Fitting an antibody Fv to a DUF7352 domain

The problem at this site is to cover aromatic and aliphatic side chains while also satisfying lysines, a histidine and the polar backbone of strands and loops. The target is a DUF7352 domain-containing protein from Riemerella anatipestifer.

Target sequence: MNKVVYKYPLLVQGVQFVSLPKGAEILSVQEQHGIPCLWALVNPLAEKEDVRILTSSTGEVFNTKNLKYIGTYQLPGNGFVGHLFKYLD

Starting Fv: VH: EVQLLESGGGLVQPGGSLRLTCATSGFTNNGYFLSWVRQAPGKGLEWVSSYIQAAGYTYYADSVKGRFTISRDNSKSTLSLHMNSLRAEDSALYFCAKLEMGPGPSLVFSSWGQGTLVTVSS VL: DIQMTQSPSTLSASVGDRVTITCRASQSIGYNLAWYQQKPGKAPKLLIYTAFELESGVPSRFSGSGSGTEFTLTISSLQPDDFATYYCQHDDNMLLTFGQGTKVEIK

Every structure here, and the effect of every change, is computed rather than measured. Numbering is sequential along each chain; binder residues are marked VH or VL, and the rest belong to the target.

Trial 1 makes VH G31Y, I52N and A55V, which, as far as predicted binding goes, is beneficial. In CDR-H1, the glycine at VH 31 only grazes target I35, whereas tyrosine lies against V12, I35 and P36. In CDR-H2, VH N52 replaces nonpolar contact with target H33 by a hydrogen bond to its backbone, while VH V55 stays peripheral. Covering a hydrophobic patch and pairing a backbone group could both help. All three changes enter the current lead.

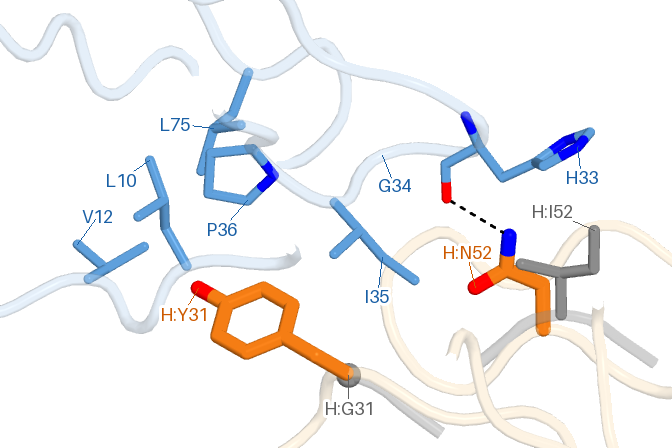
VH G31Y and I52N near target V12, H33, I35 and P36, with old side chains gray, new ones orange and target residues blue. In every panel, a dashed line is a polar contact in that particular model; the text goes by what most predictions agree on, which may be fewer bonds.

Trial 2 tests VH Y32L and G102R, and according to the prediction the variant binds about as well as the current lead. Before and after, VH 32 only brushes target I35, and VH 102 only brushes K7 and P9, which may explain the tolerance. Neither change is kept.

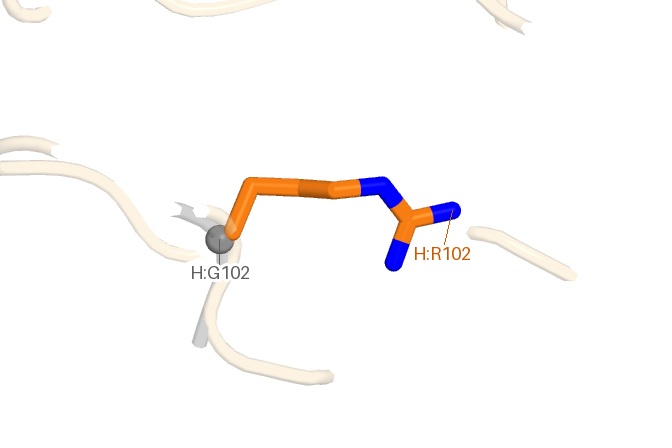
VH G102R, with no target residue close enough to draw.

In trial 3, what VH N29M, N52T and G102N do is sharply reduce predicted binding. VH 29 and 102 remain marginal, but threonine at VH 52 loses the backbone bond to target H33, and VH Y31 leaves V12 and P36. New hydrogen bonds to H33 from VH Y59 and VL N93 apparently do not compensate.

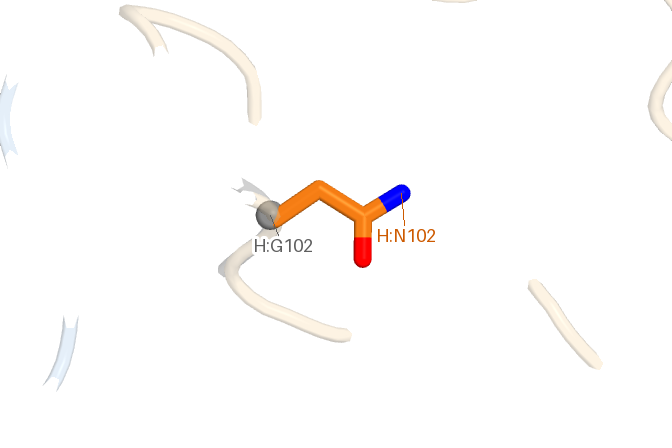
VH G102N, with no target residue near enough to show.

If VH G102M and VL F52Q are applied, as in trial 4, binding is predicted to rise greatly. The methionine hardly reaches target K7 and P9. The glutamine, in CDR-L2, gives up phenylalanine's packing against target P44 and L45, while VL Y31 gains contact with Y6. A polar group may suit this loop edge, but the contacts do not explain so large a gain. Both changes join the current lead.

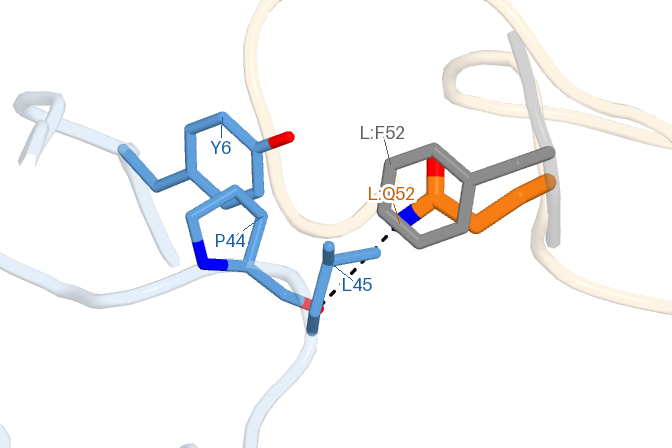
VL F52Q beside target Y6, P44 and L45.

On the matter of VH M101P, VH G104L and VL T50S, trial 5, predicted binding suffers badly, and no reliable pose emerges. In the current lead, VH M101 of CDR-H3 touches target K7, P9, Q32, I35 and C37, VH G104 makes a backbone-to-backbone hydrogen bond with K7, and VL T50 rests on Y6. Proline could distort the loop and leucine crowd its approach to the strand.

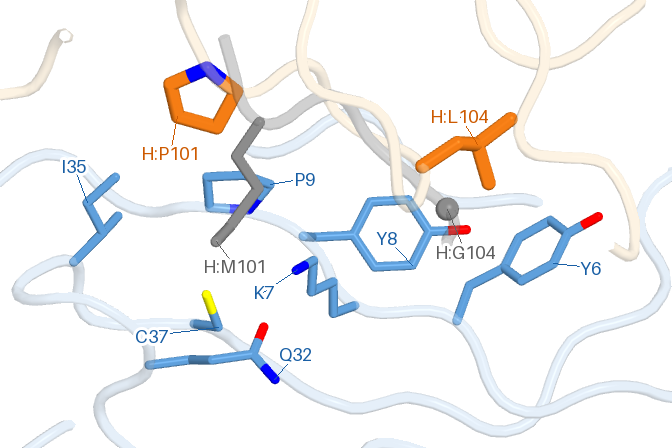
VH M101P and G104L with target K7, P9, Q32, I35 and C37.

Trial 6 evaluates VH F33A, VH N52Y and VL T50N, and the result is a much looser predicted binder. Alanine loses the phenylalanine's contact with target H33, tyrosine packs against H33 without the backbone bond, and asparagine scarcely reaches Y6. Other CDR-H2 residues gather around H33, seemingly a poor substitute.

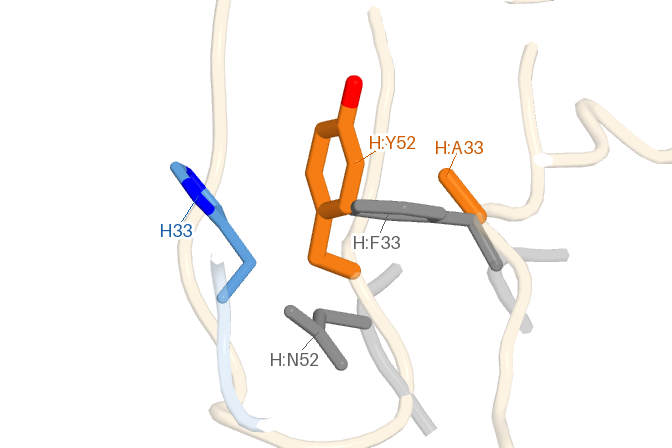
VH N52Y and F33A around target H33.

In trial 7, VH N52E, VH G104N and VL M94Q are strongly detrimental to predicted binding, leaving no dependable pose. The original residues bond to the backbone of target H33, bond to that of K7, and pack against H33, respectively. With both regions disturbed, the cause cannot be isolated.

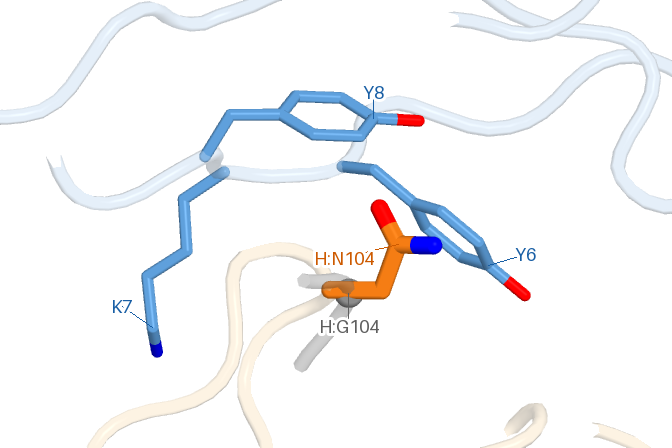
VH G104N, laid onto the earlier design's pose, beside target Y6, K7 and Y8.

Trial 8 combines VH Y31I, A54Y and G104N, and the prediction has this variant binding far worse than the current lead. Its placement is uncertain, so I can only infer that isoleucine covers less of target V12, I35, P36 and L75 than the ring does, that tyrosine crowds G34 where alanine fits, or that the approach to K7 needs glycine.

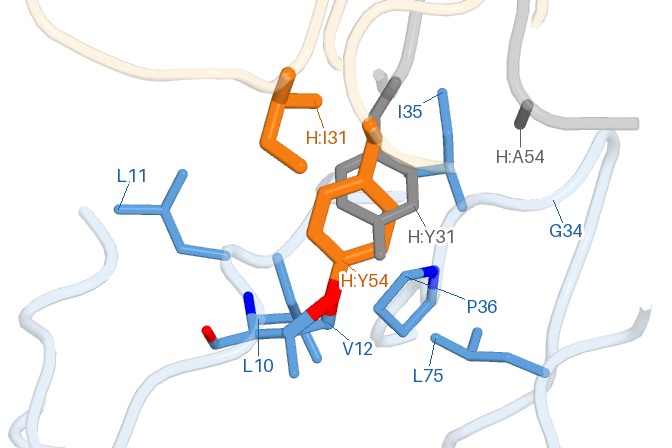
VH Y31I and A54Y with target V12, G34, I35, P36 and L75.

What VH F33N, VL Y31W and VL E53D do in trial 9 is cut predicted binding steeply. Asparagine loses target H33. Tryptophan keeps V4 but not the tyrosine's contacts with Y6 and P44. Aspartate loses the salt bridge to target K48, plausibly because it carries the same charge on a side chain one methylene shorter.

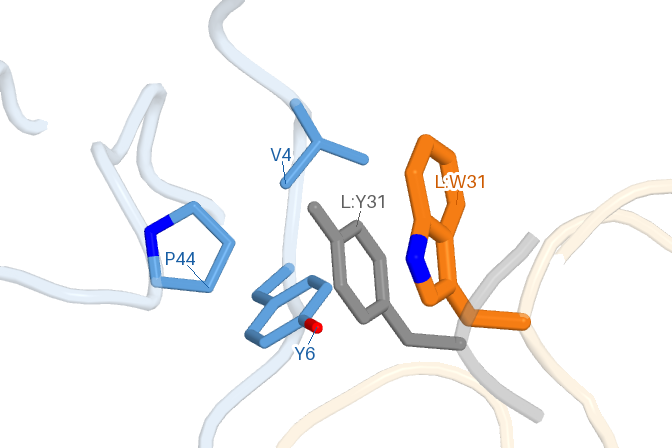
VL Y31W with target V4, Y6 and P44.

With VH Y31G, N52S and V55S applied in trial 10, binding is expected to fall a long way. Both serines hydrogen-bond to the backbone of target H33, but glycine gives up the tyrosine's broad hydrophobic contact, and VH 55 no longer packs against P76. Polar bonds alone seem unable to replace that packing.

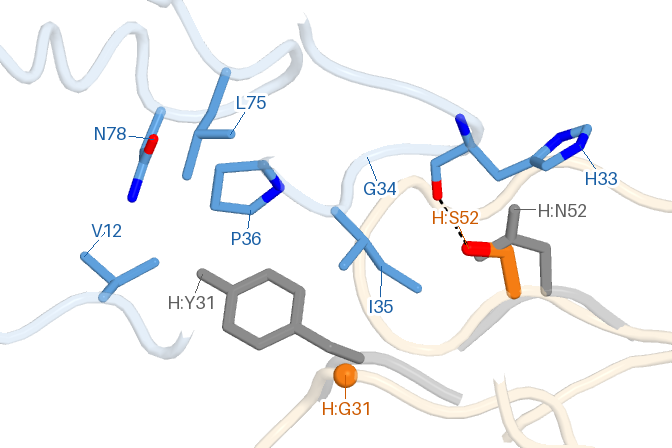
VH Y31G and N52S near target V12, H33, I35, P36 and L75.

As for VH F33Y, VH M101L and VL Q52F in trial 11, predicted binding suffers heavily. Tyrosine only skims target H33 and I35. Leucine keeps K7, P9 and I35 but misses Q32 and C37, perhaps for want of methionine's unbranched reach. The restored VL phenylalanine again meets P44 and L45, so that packing does not rescue the variant.

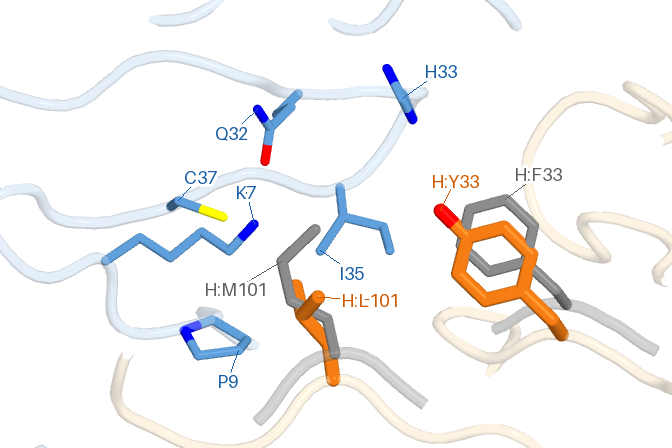
VH M101L and F33Y with target K7, P9, Q32, H33, I35 and C37.

Trial 12 evaluates VH N29V, VH N52R and VL Y31H, giving a far looser binder in the model. Valine gains target L11, and arginine bonds to the backbone of both H33 and G34. However, VH Y31 shifts from V12, P36 and L75 toward P9 and L11, and the VL histidine retains only a glancing contact with Y6. The added contacts may come at the cost of better ones.

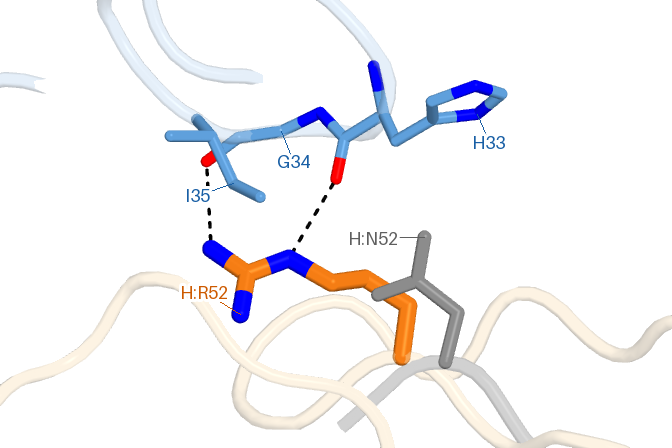
VH N52R against target H33, G34 and I35.

For predicted binding, trial 13's VH F33T and A54T are very detrimental. Threonine at VH 54 still meets target G34, but at VH 33 it loses H33, and VH Y31 slips off P36. The missing ring is a likely cause, though not separated from the other change.

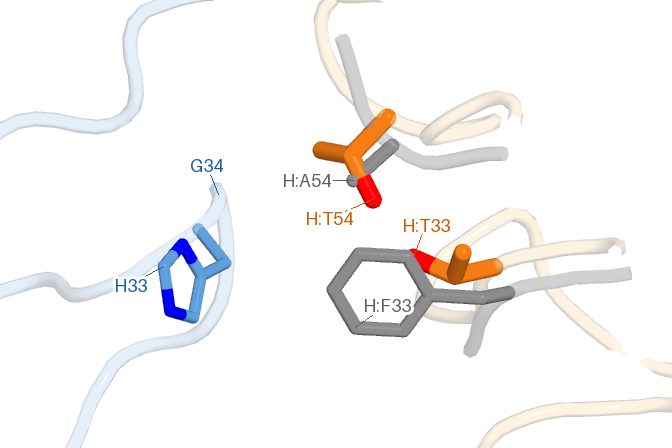
VH A54T and F33T beside target H33 and G34.

Trial 14 introduces VH M101Q and G104W, and by the prediction the variant binds much worse, with no trustworthy pose. Glutamine puts an amide where methionine meets largely nonpolar surface, including target P9, I35 and C37, and tryptophan adds bulk where the backbone pairs with K7. Either could be disruptive.

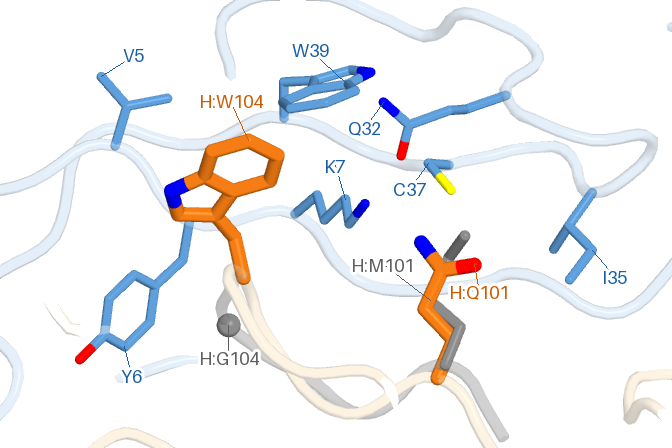
VH M101Q and G104W with target Y6, K7, Q32, I35 and C37.

In trial 15, VH A54L, M101D and P103M greatly reduce predicted binding. Aspartate forms a salt bridge with target K7 but abandons Q32, I35 and C37. Methionine adds Y6 to the proline's Y8 contact, leucine hardly meets G34, and VH Y31 leaves I35, P36 and L75. A charge pair apparently cannot make up for that much lost packing.

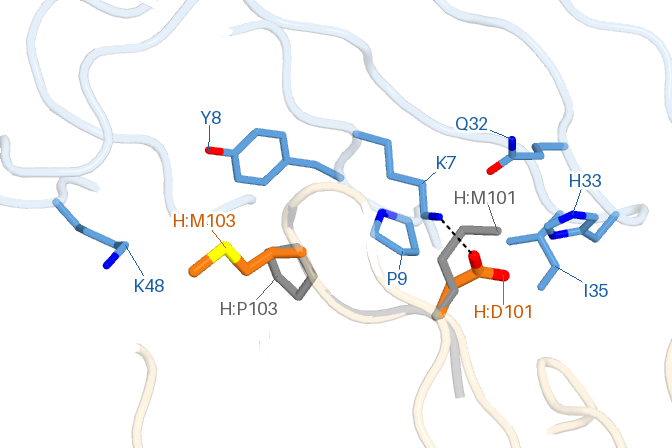
VH M101D and P103M with target K7, Y8, P9, Q32 and I35.

If VH N30D, VH Y57R and VL E55Q are applied, as in trial 16, predicted binding goes up. None of these positions holds a steady target contact before or after, so direct contacts offer no explanation; altered charge or loop conformation might contribute. All three pass into the current lead.

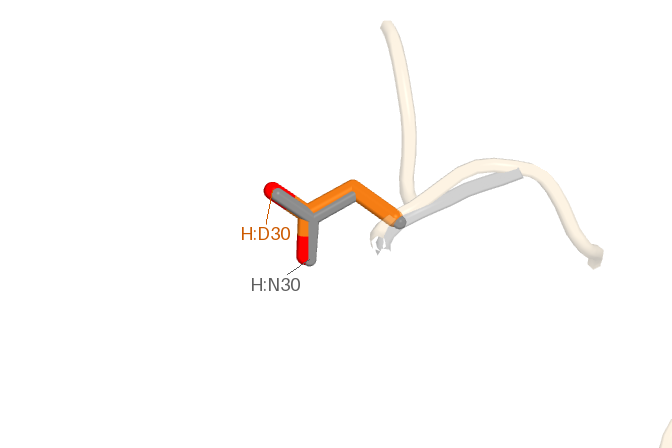
VH N30D, with no target residue close enough to draw.

With VL T50M and Q52N in trial 17, predicted binding suffers severely. Methionine keeps the threonine's contact with target Y6. In the current lead, VL Q52 now hydrogen-bonds to the backbone of P44, and asparagine loses that bond, probably by being too short. VH M101 also loses target Q32.

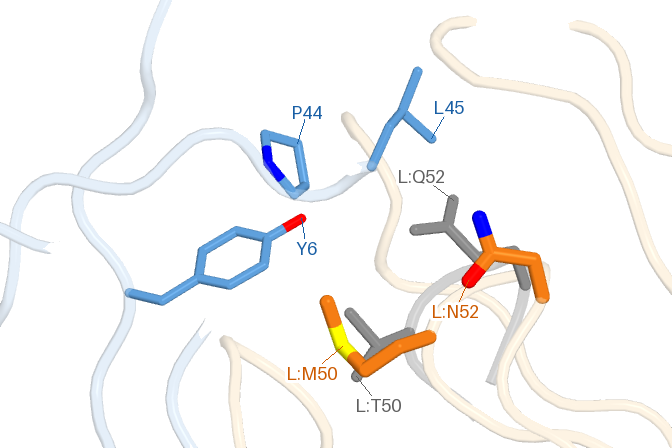
VL T50M and Q52N beside target Y6, P44 and L45.

Trial 18 evaluates VH Y32L, V55A and G104I, and yields a much looser predicted binder that cannot be reliably placed. VH Y32 and V55 only graze the target in the current lead, and VH Y32L is tolerated in trial 2. Suspicion therefore falls on isoleucine obstructing the backbone bond to target K7.

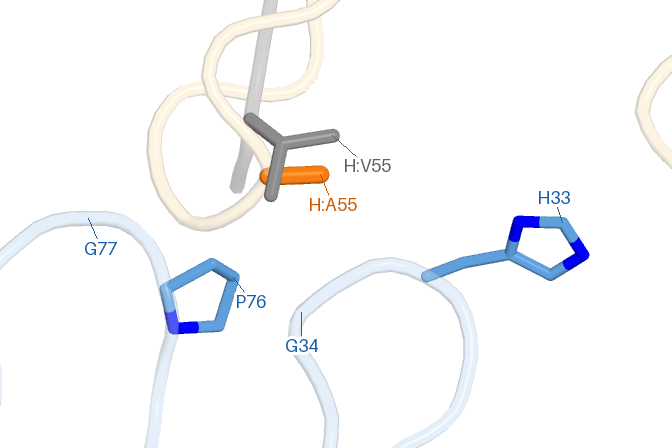
VH V55A near target H33, G34, P76 and G77.

The best design is the trial 16 variant, predicted to bind far better than the start, with a confidently modelled interface. It carries VH N30D, G31Y, I52N, A55V, Y57R and G102M, plus VL F52Q and E55Q.

Final Fv: VH: EVQLLESGGGLVQPGGSLRLTCATSGFTNDYYFLSWVRQAPGKGLEWVSSYNQAVGRTYYADSVKGRFTISRDNSKSTLSLHMNSLRAEDSALYFCAKLEMMPGPSLVFSSWGQGTLVTVSS VL: DIQMTQSPSTLSASVGDRVTITCRASQSIGYNLAWYQQKPGKAPKLLIYTAQELQSGVPSRFSGSGSGTEFTLTISSLQPDDFATYYCQHDDNMLLTFGQGTKVEIK

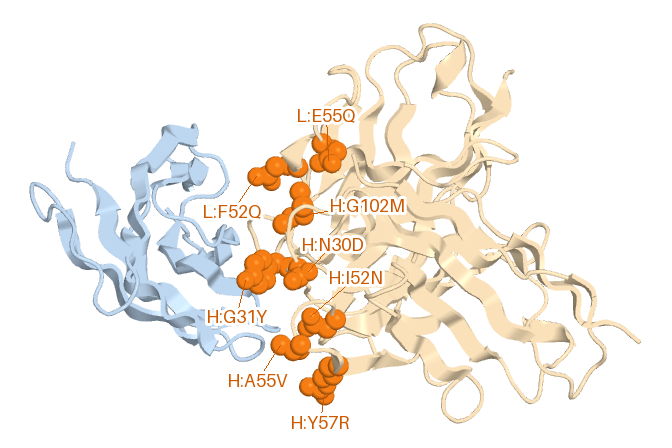
The final complex, target pale blue and binder pale orange, with side chains that differ from the start as orange spheres.

The predictions favor hydrophobic cover combined with hydrogen bonds to the target's backbone, though the changes come in groups and individual roles remain inferences. In VH, that means tyrosine at 31 over target V12, I35, P36 and L75, phenylalanine at 33 against H33, asparagine at 52 bonded to the H33 backbone, and a small alanine at 54 against G34. CDR-H3 is best with a long nonpolar methionine at 101, prolines at 103 and 105 against target Y8 and Y6, and glycine at 104 beside K7. In VL, they favor tyrosine at 31 and threonine at 50 on target Y6, methionine at 94 on H33, and glutamine at 52 and glutamate at 53, long enough to reach the P44 backbone and K48.

They disfavor shortening those two polar side chains, or trading established packing for extra hydrogen bonds or a salt bridge. Most of all, they argue against a side chain at VH 104, since every variant carrying one loses a reliable pose.